A methionine in a loop of the target, a tRNA_anti-like protein from Bacteroidota, lay against both helices of a 67-residue minibinder. With the tryptophan, leucine and valine just before it, it formed a hydrophobic patch, and an aspartate followed directly after.

Target sequence: MLKKRKFFWWGILLLLMIGISWGYYLYQKPHQSAAGESANVTIEADSLYTQYASNEKACDGKYMGKVLEVSGKLAEIQRNGPSEVWILATNGAGGGGINCQLFTGEKVPEPRPKPGDKVTIKGRCTGWLVMDVTLSDCVVEK

Starting binder: DPYYYPYPAGSPEYLMFRIFDLALKGKKERKKAKKFFKKLLEIYPNPEYYPNKEDFEFLKKFLEELD

Structure prediction before any mutation:
């Protein structure tokens, strides 16, 4: 009876340690994977916007689907539950901006940027939506 | 805040109000707002995308008077 209880407890502990190790591995892996993509292009928000406002089709060929590292002045953060859209202000002729949909659950560097701050955001270009450039799966870099 | 509207960024309502705000800034901006409004209607053609029909019809009429 005592040998079976010892073996039973060691089996439980082993399964618990495997579960903890696996959970810790998965927790770390998604963050590294989300942050691991290299930017194809580094560009200022005003430059990206001005190019898109001038020639959408040419910019779609150049930027669509590519990972961009965009720097600009943060104008607004829109929150809807865990979802955030970071909007970069531009001085472009169209009066629009860069709409950066953050990767869900993405951790933001501390101290957290506020409107008016210059920020750098890495994300995948999804193109032009009416008057704005859009990025998806974004991470905030500072 | 110049970008604050009660609608999610990228929604047809948000874009409609952004275009209206642009059109009020000046003559050059109004020309751009007309271009953006035409593009908005290409993407979101159904009037039911716009919960305030009066504002939508006002903007449409306001922008069309320059055609």
């Amino acid at each position: 009876m005592l040998k079976k209880r010892k073996f039973f407890w060691w089996g439980i502990l082993l399964l618990l340690m495997i579960g903890i190790s696996w959970g810790y591995y998965l927790y770390q892996k998604p963050h590294q994977s989300a942050a691991g993509e290299s930017a194809n292009v580094t560009i200022e928000a005003d430059s990206l916007y001005t190019q898109y406002a001038s020639n959408e089709k040419a910019c779609d060929g150049k930027y669509m689907g590519k990972v961009l590292e965009v720097s600009g002045k943060l104008a607004e953060i829109q929150r809807n539950g865990p979802s955030e859209v970071w909007i970069l202000a531009t001085n472009g002729a169209g009066g629009g901006g860069i709409n950066c949909q953050l990767f869900t659950g993405e951790k933001v560097p501390e101290p957290r940027p506020k409107p008016g701050d210059k920020v750098t955001i890495k994300g995948r270009c999804t193109g032009w939506l009416v008057m704005d450039v859009t990025l998806s799966d974004c991470v905030v870099e500072k | 805040d110049p970008y604050y509207y009660p609608y999610p960024a990228g929604s047809p309502e948000y874009l409609m109000f952004r275009i209206f705000d642009l059109a009020l800034k000046g003559k050059k901006e109004r020309k751009k707002a007309k271009k953006f409004f035409k593009k908005l209607l290409e993407i979101y053609p159904n009037p039911e995308y716009y919960p305030n029909k009066e504002d939508f019809e006002f903007l449409k009429k306001f922008l069309e008077e320059l055609d």

All the structures and binding outcomes here came from computation, not from laboratory measurement. Each mutant was made from the current lead, at first the starting binder, and compared with it. Substitutions were always in the binder, and residues of the target are labelled as such.

The first mutant changed F to L at position 36, in the second helix, where the phenyl ring rested on target G94, W128, V130 and M131. It came out far behind in the prediction and was dropped. No reliable bound arrangement emerged, which suggested that leucine was too small to cover this patch as a flat ring did.

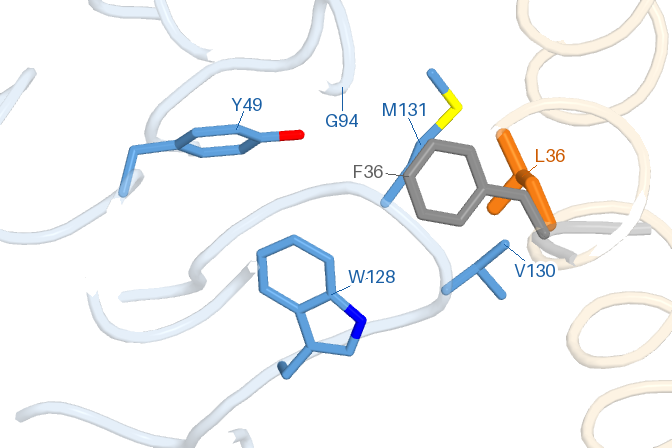
F to L at position 36 is laid onto the earlier pose, with the old side chain gray, the new one orange, and target Y49, G94, W128, V130 and M131 blue. Throughout, dashed lines are the polar contacts of just the one model drawn; only those that persist from model to model count as bonds in the text.

The next substitution, F to W at position 36, replaced the same ring on the same patch. It was predicted to strengthen binding greatly, and this mutant became the current lead. W36 kept those neighbours and added a hydrogen bond to the backbone of target G94, so the indole probably helped by offering both a broader surface and an NH donor. The binder also shifted: Y3 and Y5 formed backbone hydrogen bonds with target R79, while A9 lost its bond to target Q78.

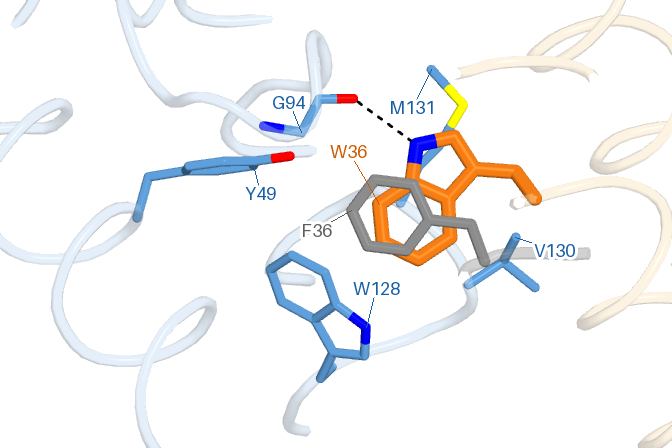
F to W at position 36 is shown with target Y49, G94, W128, V130 and M131.

In the first helix, L to F at position 15 was paired with L to Y at position 22. L15 had touched target L129 and V130, and L22 target G95 and M131. The pair fell far behind in the prediction and was set aside. The binder sat differently, with F15 also reaching target D132 and Y22 finding no lasting partner. Perhaps the earlier arrangement could not accommodate both rings.

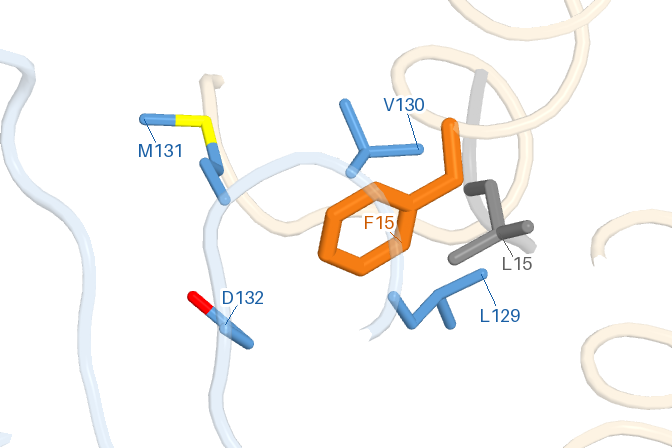
L to F at position 15 is shown with target L129, V130, M131 and D132.

Y to F at position 3 removed the hydroxyl from a residue in the binder's N-terminal loop that lay against target E76 and bonded to the backbone of target R79. Binding was predicted to weaken, so tyrosine stayed. F3 held the backbone bond but lost touch with target E76, possibly because a wholly nonpolar ring suited that acidic neighbour less well.

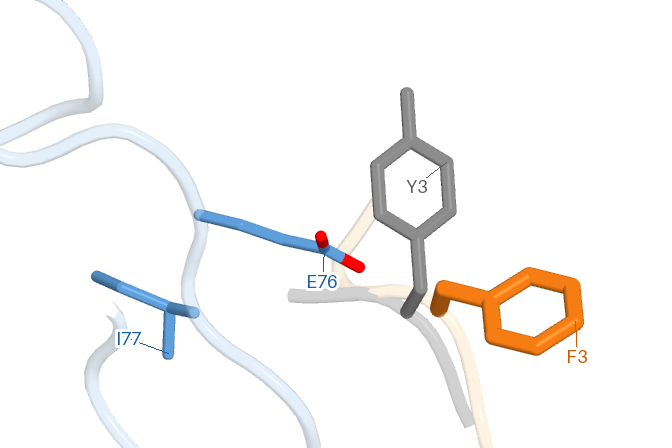
Y to F at position 3 appears beside target E76 and I77.

Another mutant combined K to Q at position 25 with W to R at position 36. K25 had no stable contact with the target, whereas W36 covered the hydrophobic patch. Predicted binding weakened sharply, and neither substitution was kept. The binder could not be placed with confidence. A charge on the nonpolar patch was the likelier cause, although the two changes were not tested separately.

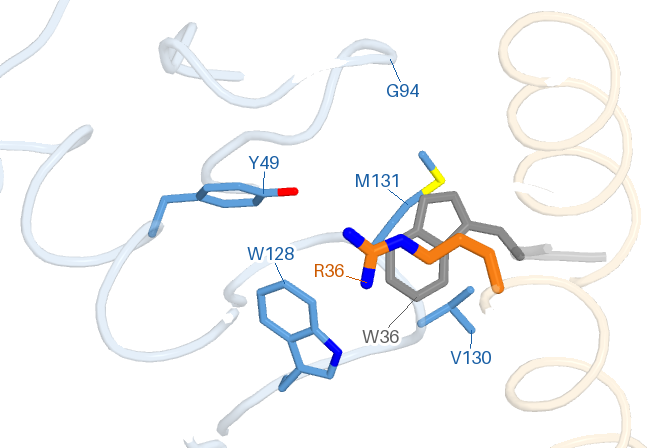
W to R at position 36 is shown with target Y49, G94, W128, V130 and M131.

Four substitutions then came together: A to V at position 9, L to F at position 15, F to M at position 20 and L to Y at position 22. A9 had only grazed target V85 and Q101, F20 had no steady partner, and the leucines lay on target L129, V130, G95 and M131. This mutant came out ahead in the prediction and became the current lead, carrying all four forward.

In a shifted pose, V9 nestled against target Q78, V85 and N99, with a backbone hydrogen bond to the glutamine. F15 covered target L129, V130 and M131, Y22 met target A93 and G94, and M20 stayed out of the interface. The backbone bonds to target R79 were lost. Since F15 and Y22 had fared poorly as a pair, the added substitutions evidently mattered, and the contacts pointed toward V9.

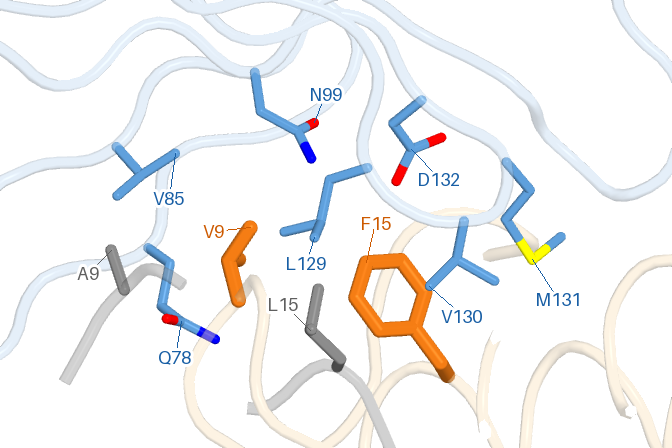
L to F at position 15 and A to V at position 9 are shown with target Q78, V85, N99 and L129 through D132.

W to H at position 36 came with K to V at position 39. W36 now rested on target A93, G94, V130 and M131, and K39 formed a salt bridge with target E56. The prediction put this mutant far behind, and it was discarded. H36 hydrogen-bonded to the backbone of target G94 but packed only against target M131, while V39 merely brushed target V130. The smaller ring, the missing salt bridge or both could have been responsible.

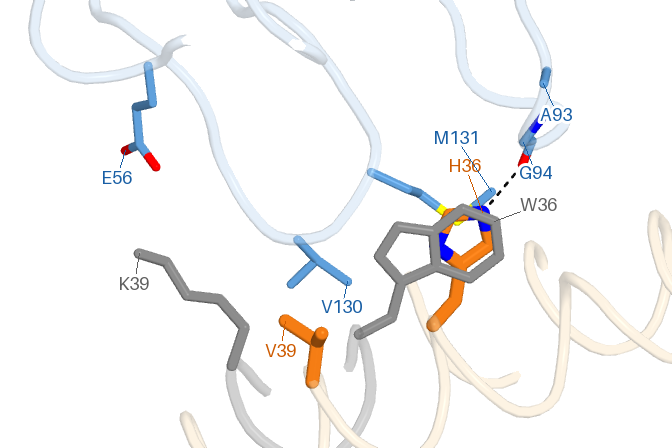
W to H at position 36 and K to V at position 39 appear with target E56, A93, G94, V130 and M131.

The next mutant carried Y to F at position 3, P to K at position 8, G to K at position 10 and F to K at position 15. Y3 had lain on target A75, I87, A89 and G95, and F15 on the hydrophobic patch, while P8 and G10 skimmed target Q78 and L129, respectively. The set was predicted to weaken binding greatly and was not kept. K8 and K10 made hydrogen bonds, and K15 formed a salt bridge with target D132, but F3 disengaged and K39 lost target E56. The new polar contacts apparently could not repay those losses.

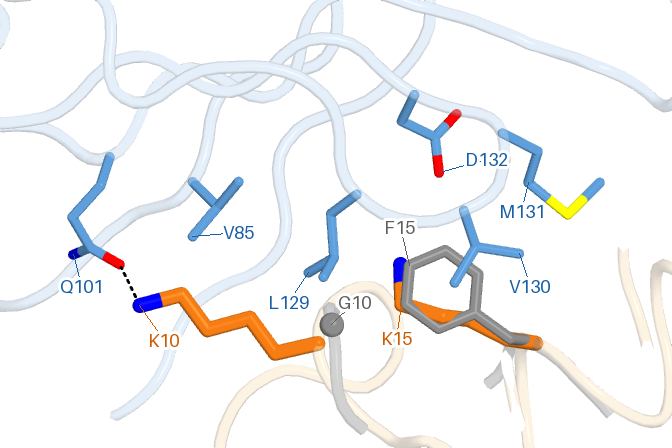
F to K at position 15 and G to K at position 10 are shown with target V85, Q101 and L129 through D132.

V to S at position 9 and F to M at position 15 altered the residues lying on target Q78, V85 and N99 and on the hydrophobic patch. The mutant came out far behind in the prediction, leaving the current lead in place. It had no dependable pose, perhaps because a small polar serine and a flexible methionine loosened two anchoring points at once.

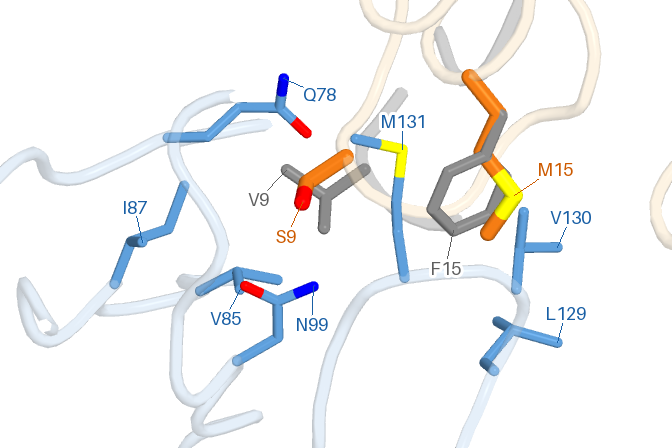
V to S at position 9 and F to M at position 15 are laid onto the earlier pose near target Q78, V85, N99 and L129 through M131.

P to V at position 8 replaced a loop residue in glancing contact with target Q78. Predicted binding was essentially unchanged, and proline stayed. V8 only skimmed target Q78 and N80. Elsewhere, P2 and Y3 gained contacts while R18 lost its hydrogen bonds to target G94 and G95, so gains and losses may have cancelled.

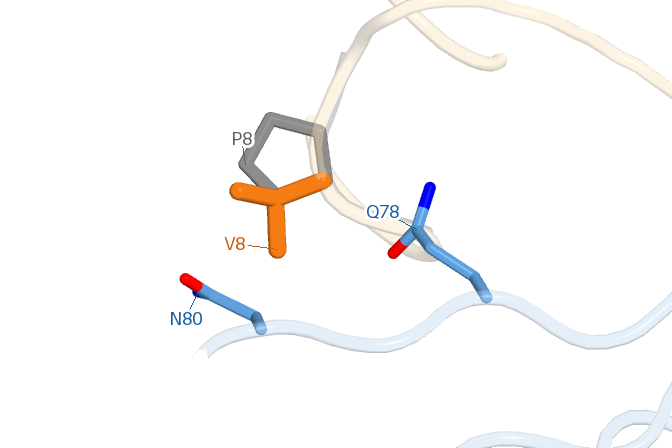
P to V at position 8 appears beside target Q78 and N80.

Next came Y to A at position 3, Y to N at position 22, K to Q at position 32 and K to S at position 39. Y3 had touched target A75, I87, A89 and G95, Y22 target A93 and G94, K32 target A93, and K39 target E56. Together they were predicted to weaken binding severely, and all were dropped. No convincing complex formed in the model. Removing two rings and a salt bridge probably cost too much, though no single substitution could be blamed.

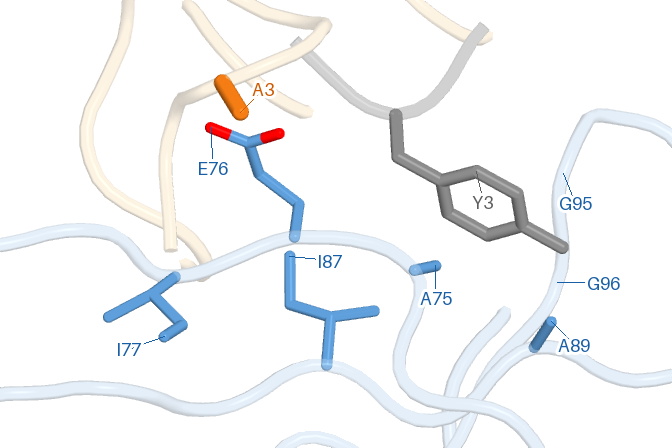
Y to A at position 3 is laid onto the earlier pose near target A75, E76, I87, A89 and G95.

D to R at position 1 reversed a negative charge that sat close to the likewise negative target E76. The mutant came out about level in the prediction and was not adopted. R1 found no steady partner, so any relief of repulsion seemed to count for little without a new contact.

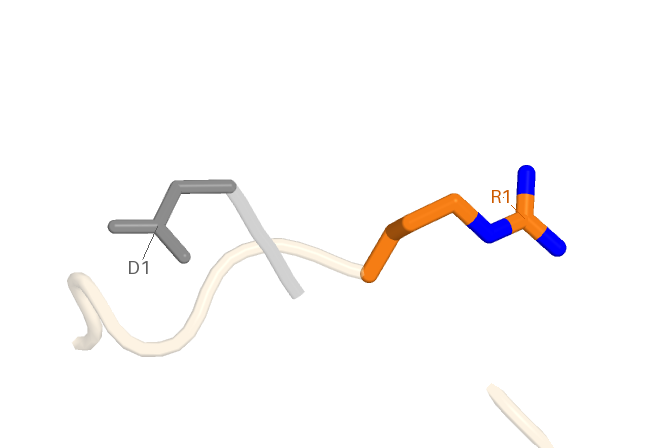
D to R at position 1 is shown with the old binder laid onto the new pose and no target residue near enough to draw.

Y to I at position 5 was combined with F to E at position 15. Y5 had lightly touched target Q78, while F15 covered target L129, V130 and M131. This pair landed far behind in the prediction and was rejected. I5 made no lasting contact, and E15 packed only against target V130 while bringing its charge near target D132. Repulsion and lost hydrophobic cover were plausible causes.

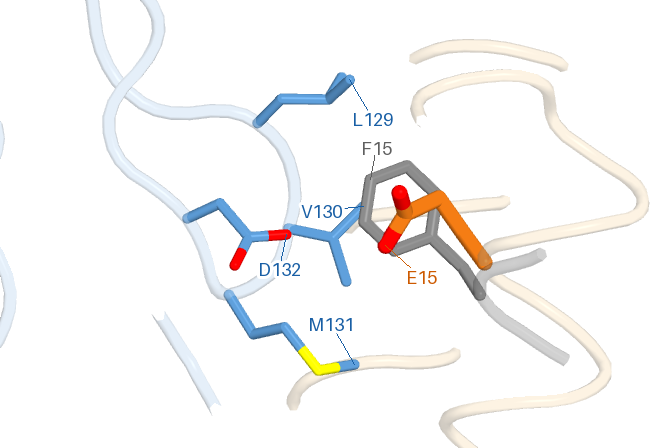
F to E at position 15 is shown with target L129, V130, M131 and D132.

P to L at position 8 and L to F at position 40 enlarged one residue that grazed target Q78 and another that rested on target V130. Binding was predicted to weaken greatly, so neither was retained. The binder shifted, with L8 reaching target N80 and F40 scarcely meeting target V130. Extra bulk at either position may have pushed it out of its earlier fit.

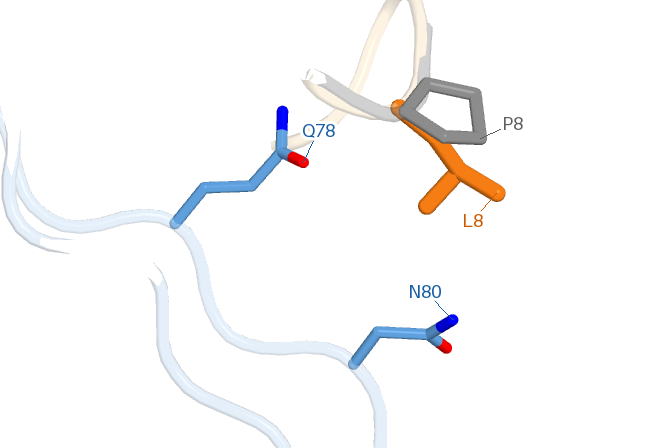
P to L at position 8 appears beside target Q78 and N80.

Y to M at position 3 and F to L at position 15 replaced the rings on target A75, I87, A89 and G95 and on the hydrophobic patch. The prediction showed about a tie, and the current lead stayed. L15 touched the same residues as F15, suggesting that leucine could serve there. M3 disengaged and K39 lost its salt bridge, however, and the contacts did not explain why this cost so little.

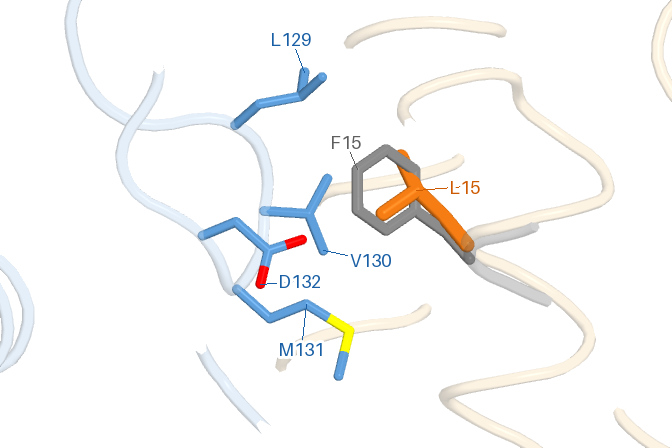
F to L at position 15 is shown with target L129, V130, M131 and D132.

D to S at position 1 came with I to V at position 43. D1 had sat near the like charge of target E76, and I43, in the second helix, had touched target L129. The pair was predicted to strengthen binding, and this mutant became the current lead. S1 hydrogen-bonded to target E76, V43 lay against target V130, and Y3 gained a hydrogen bond to the backbone of target G96. Turning repulsion into a hydrogen bond, which arginine had not done, may have helped, but so may the smaller valine.

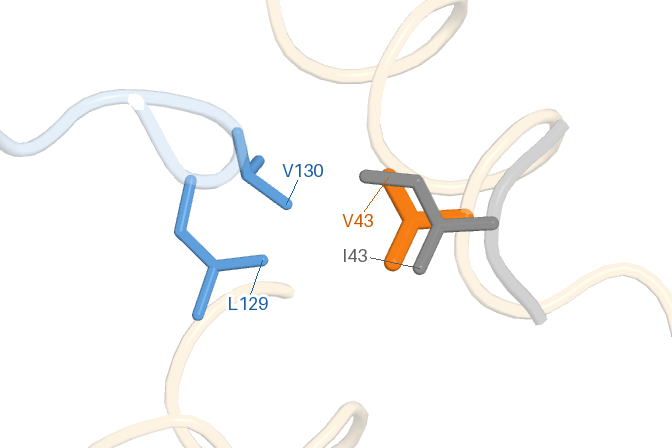
I to V at position 43 appears with target L129 and V130.

P to D at position 8 was paired with R to K at position 18. P8 had been peripheral, whereas R18 bonded to the backbone of target G95, lay on target M131 and formed a salt bridge with target D132. The mutant came out far behind in the prediction and was dropped. In a different pose, D8 met target H31, and K18 kept the salt bridge but otherwise bonded to target N99. Charge alone may not have replaced arginine's broad guanidinium group, although D8 could also have driven the rearrangement.

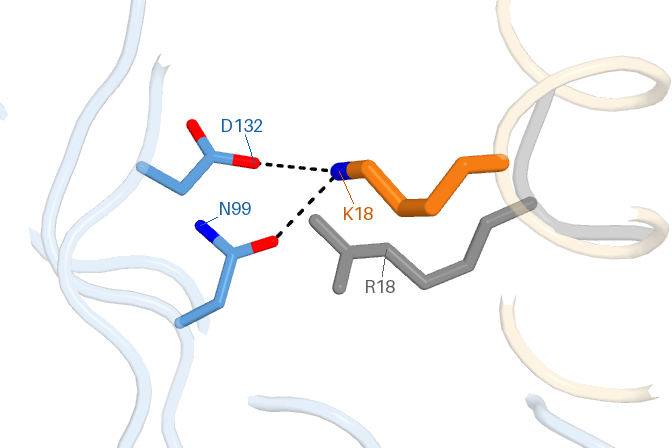
R to K at position 18 is shown with target N99 and D132, with the old binder laid onto the new pose.

Y to I at position 22 replaced a ring lying on target G94 and G95. It was predicted to weaken binding, and tyrosine was kept. I22 reached only target G94. Glycines leave the backbone exposed, and in this pose a flat ring probably covered it better than a branched side chain did.

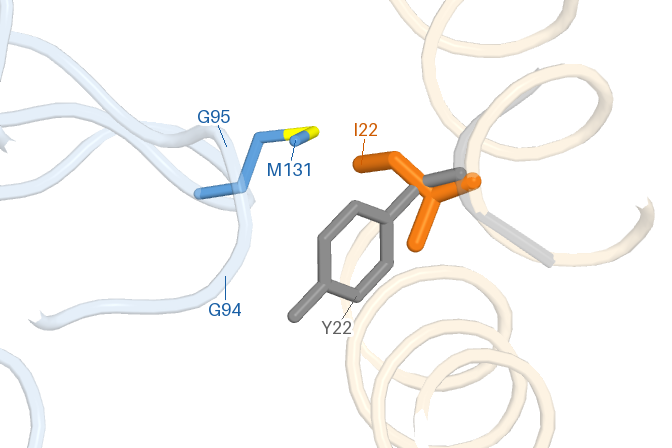
Y to I at position 22 appears with target G94, G95 and M131.

V to A at position 9 restored the starting residue where valine touched target Q78, V85 and N99. The mutant came out behind in the prediction, so valine stayed. A9 retained the backbone hydrogen bond to target Q78 but packed only against target V85. This single reversion supported the inference that valine's extra methyl groups filled useful space on the target's strands.

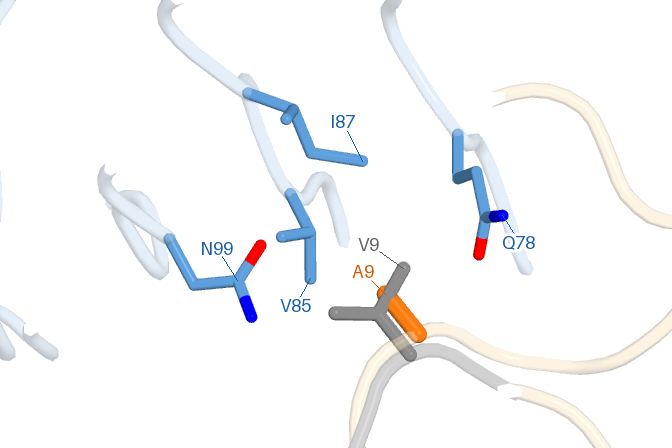
V to A at position 9 is shown with target Q78, V85, I87 and N99.

The best design overall carried S1, V9, F15, M20, Y22, W36 and V43. It came out far ahead of the starting binder in the prediction, with a confidently modelled interface.

Final binder: SPYYYPYPVGSPEYFMFRIMDYALKGKKERKKAKKWFKKLLEVYPNPEYYPNKEDFEFLKKFLEELD

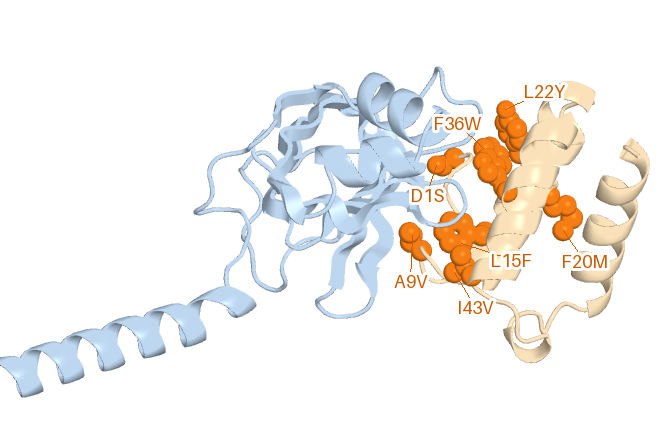
The whole final complex is shown with the target pale blue, the binder pale orange and the side chains that differ from the start as orange spheres.

The predictions favored a binder that covered target L129, V130 and M131 with hydrophobic side chains: tryptophan at position 36, phenylalanine or leucine at 15, and aliphatic residues at 19, 40 and 43. They also favored valine at position 9 against the target's strands and, in the final pose, tyrosine at 22 over its glycine-rich loop. Tyrosine was preferred to phenylalanine at position 3, although methionine was tolerated alongside L15. Around this core, the favored design matched R18 with target D132, K39 with target E56, and a neutral S1 with target E76.

The clearest things to avoid were smaller aliphatic replacements for W36, V9 and Y22, each predicted to weaken binding on its own. Combined substitutions also argued, less directly, against a charge at position 15 or 36, extra bulk at 8 and 40, and giving up R18 or K39.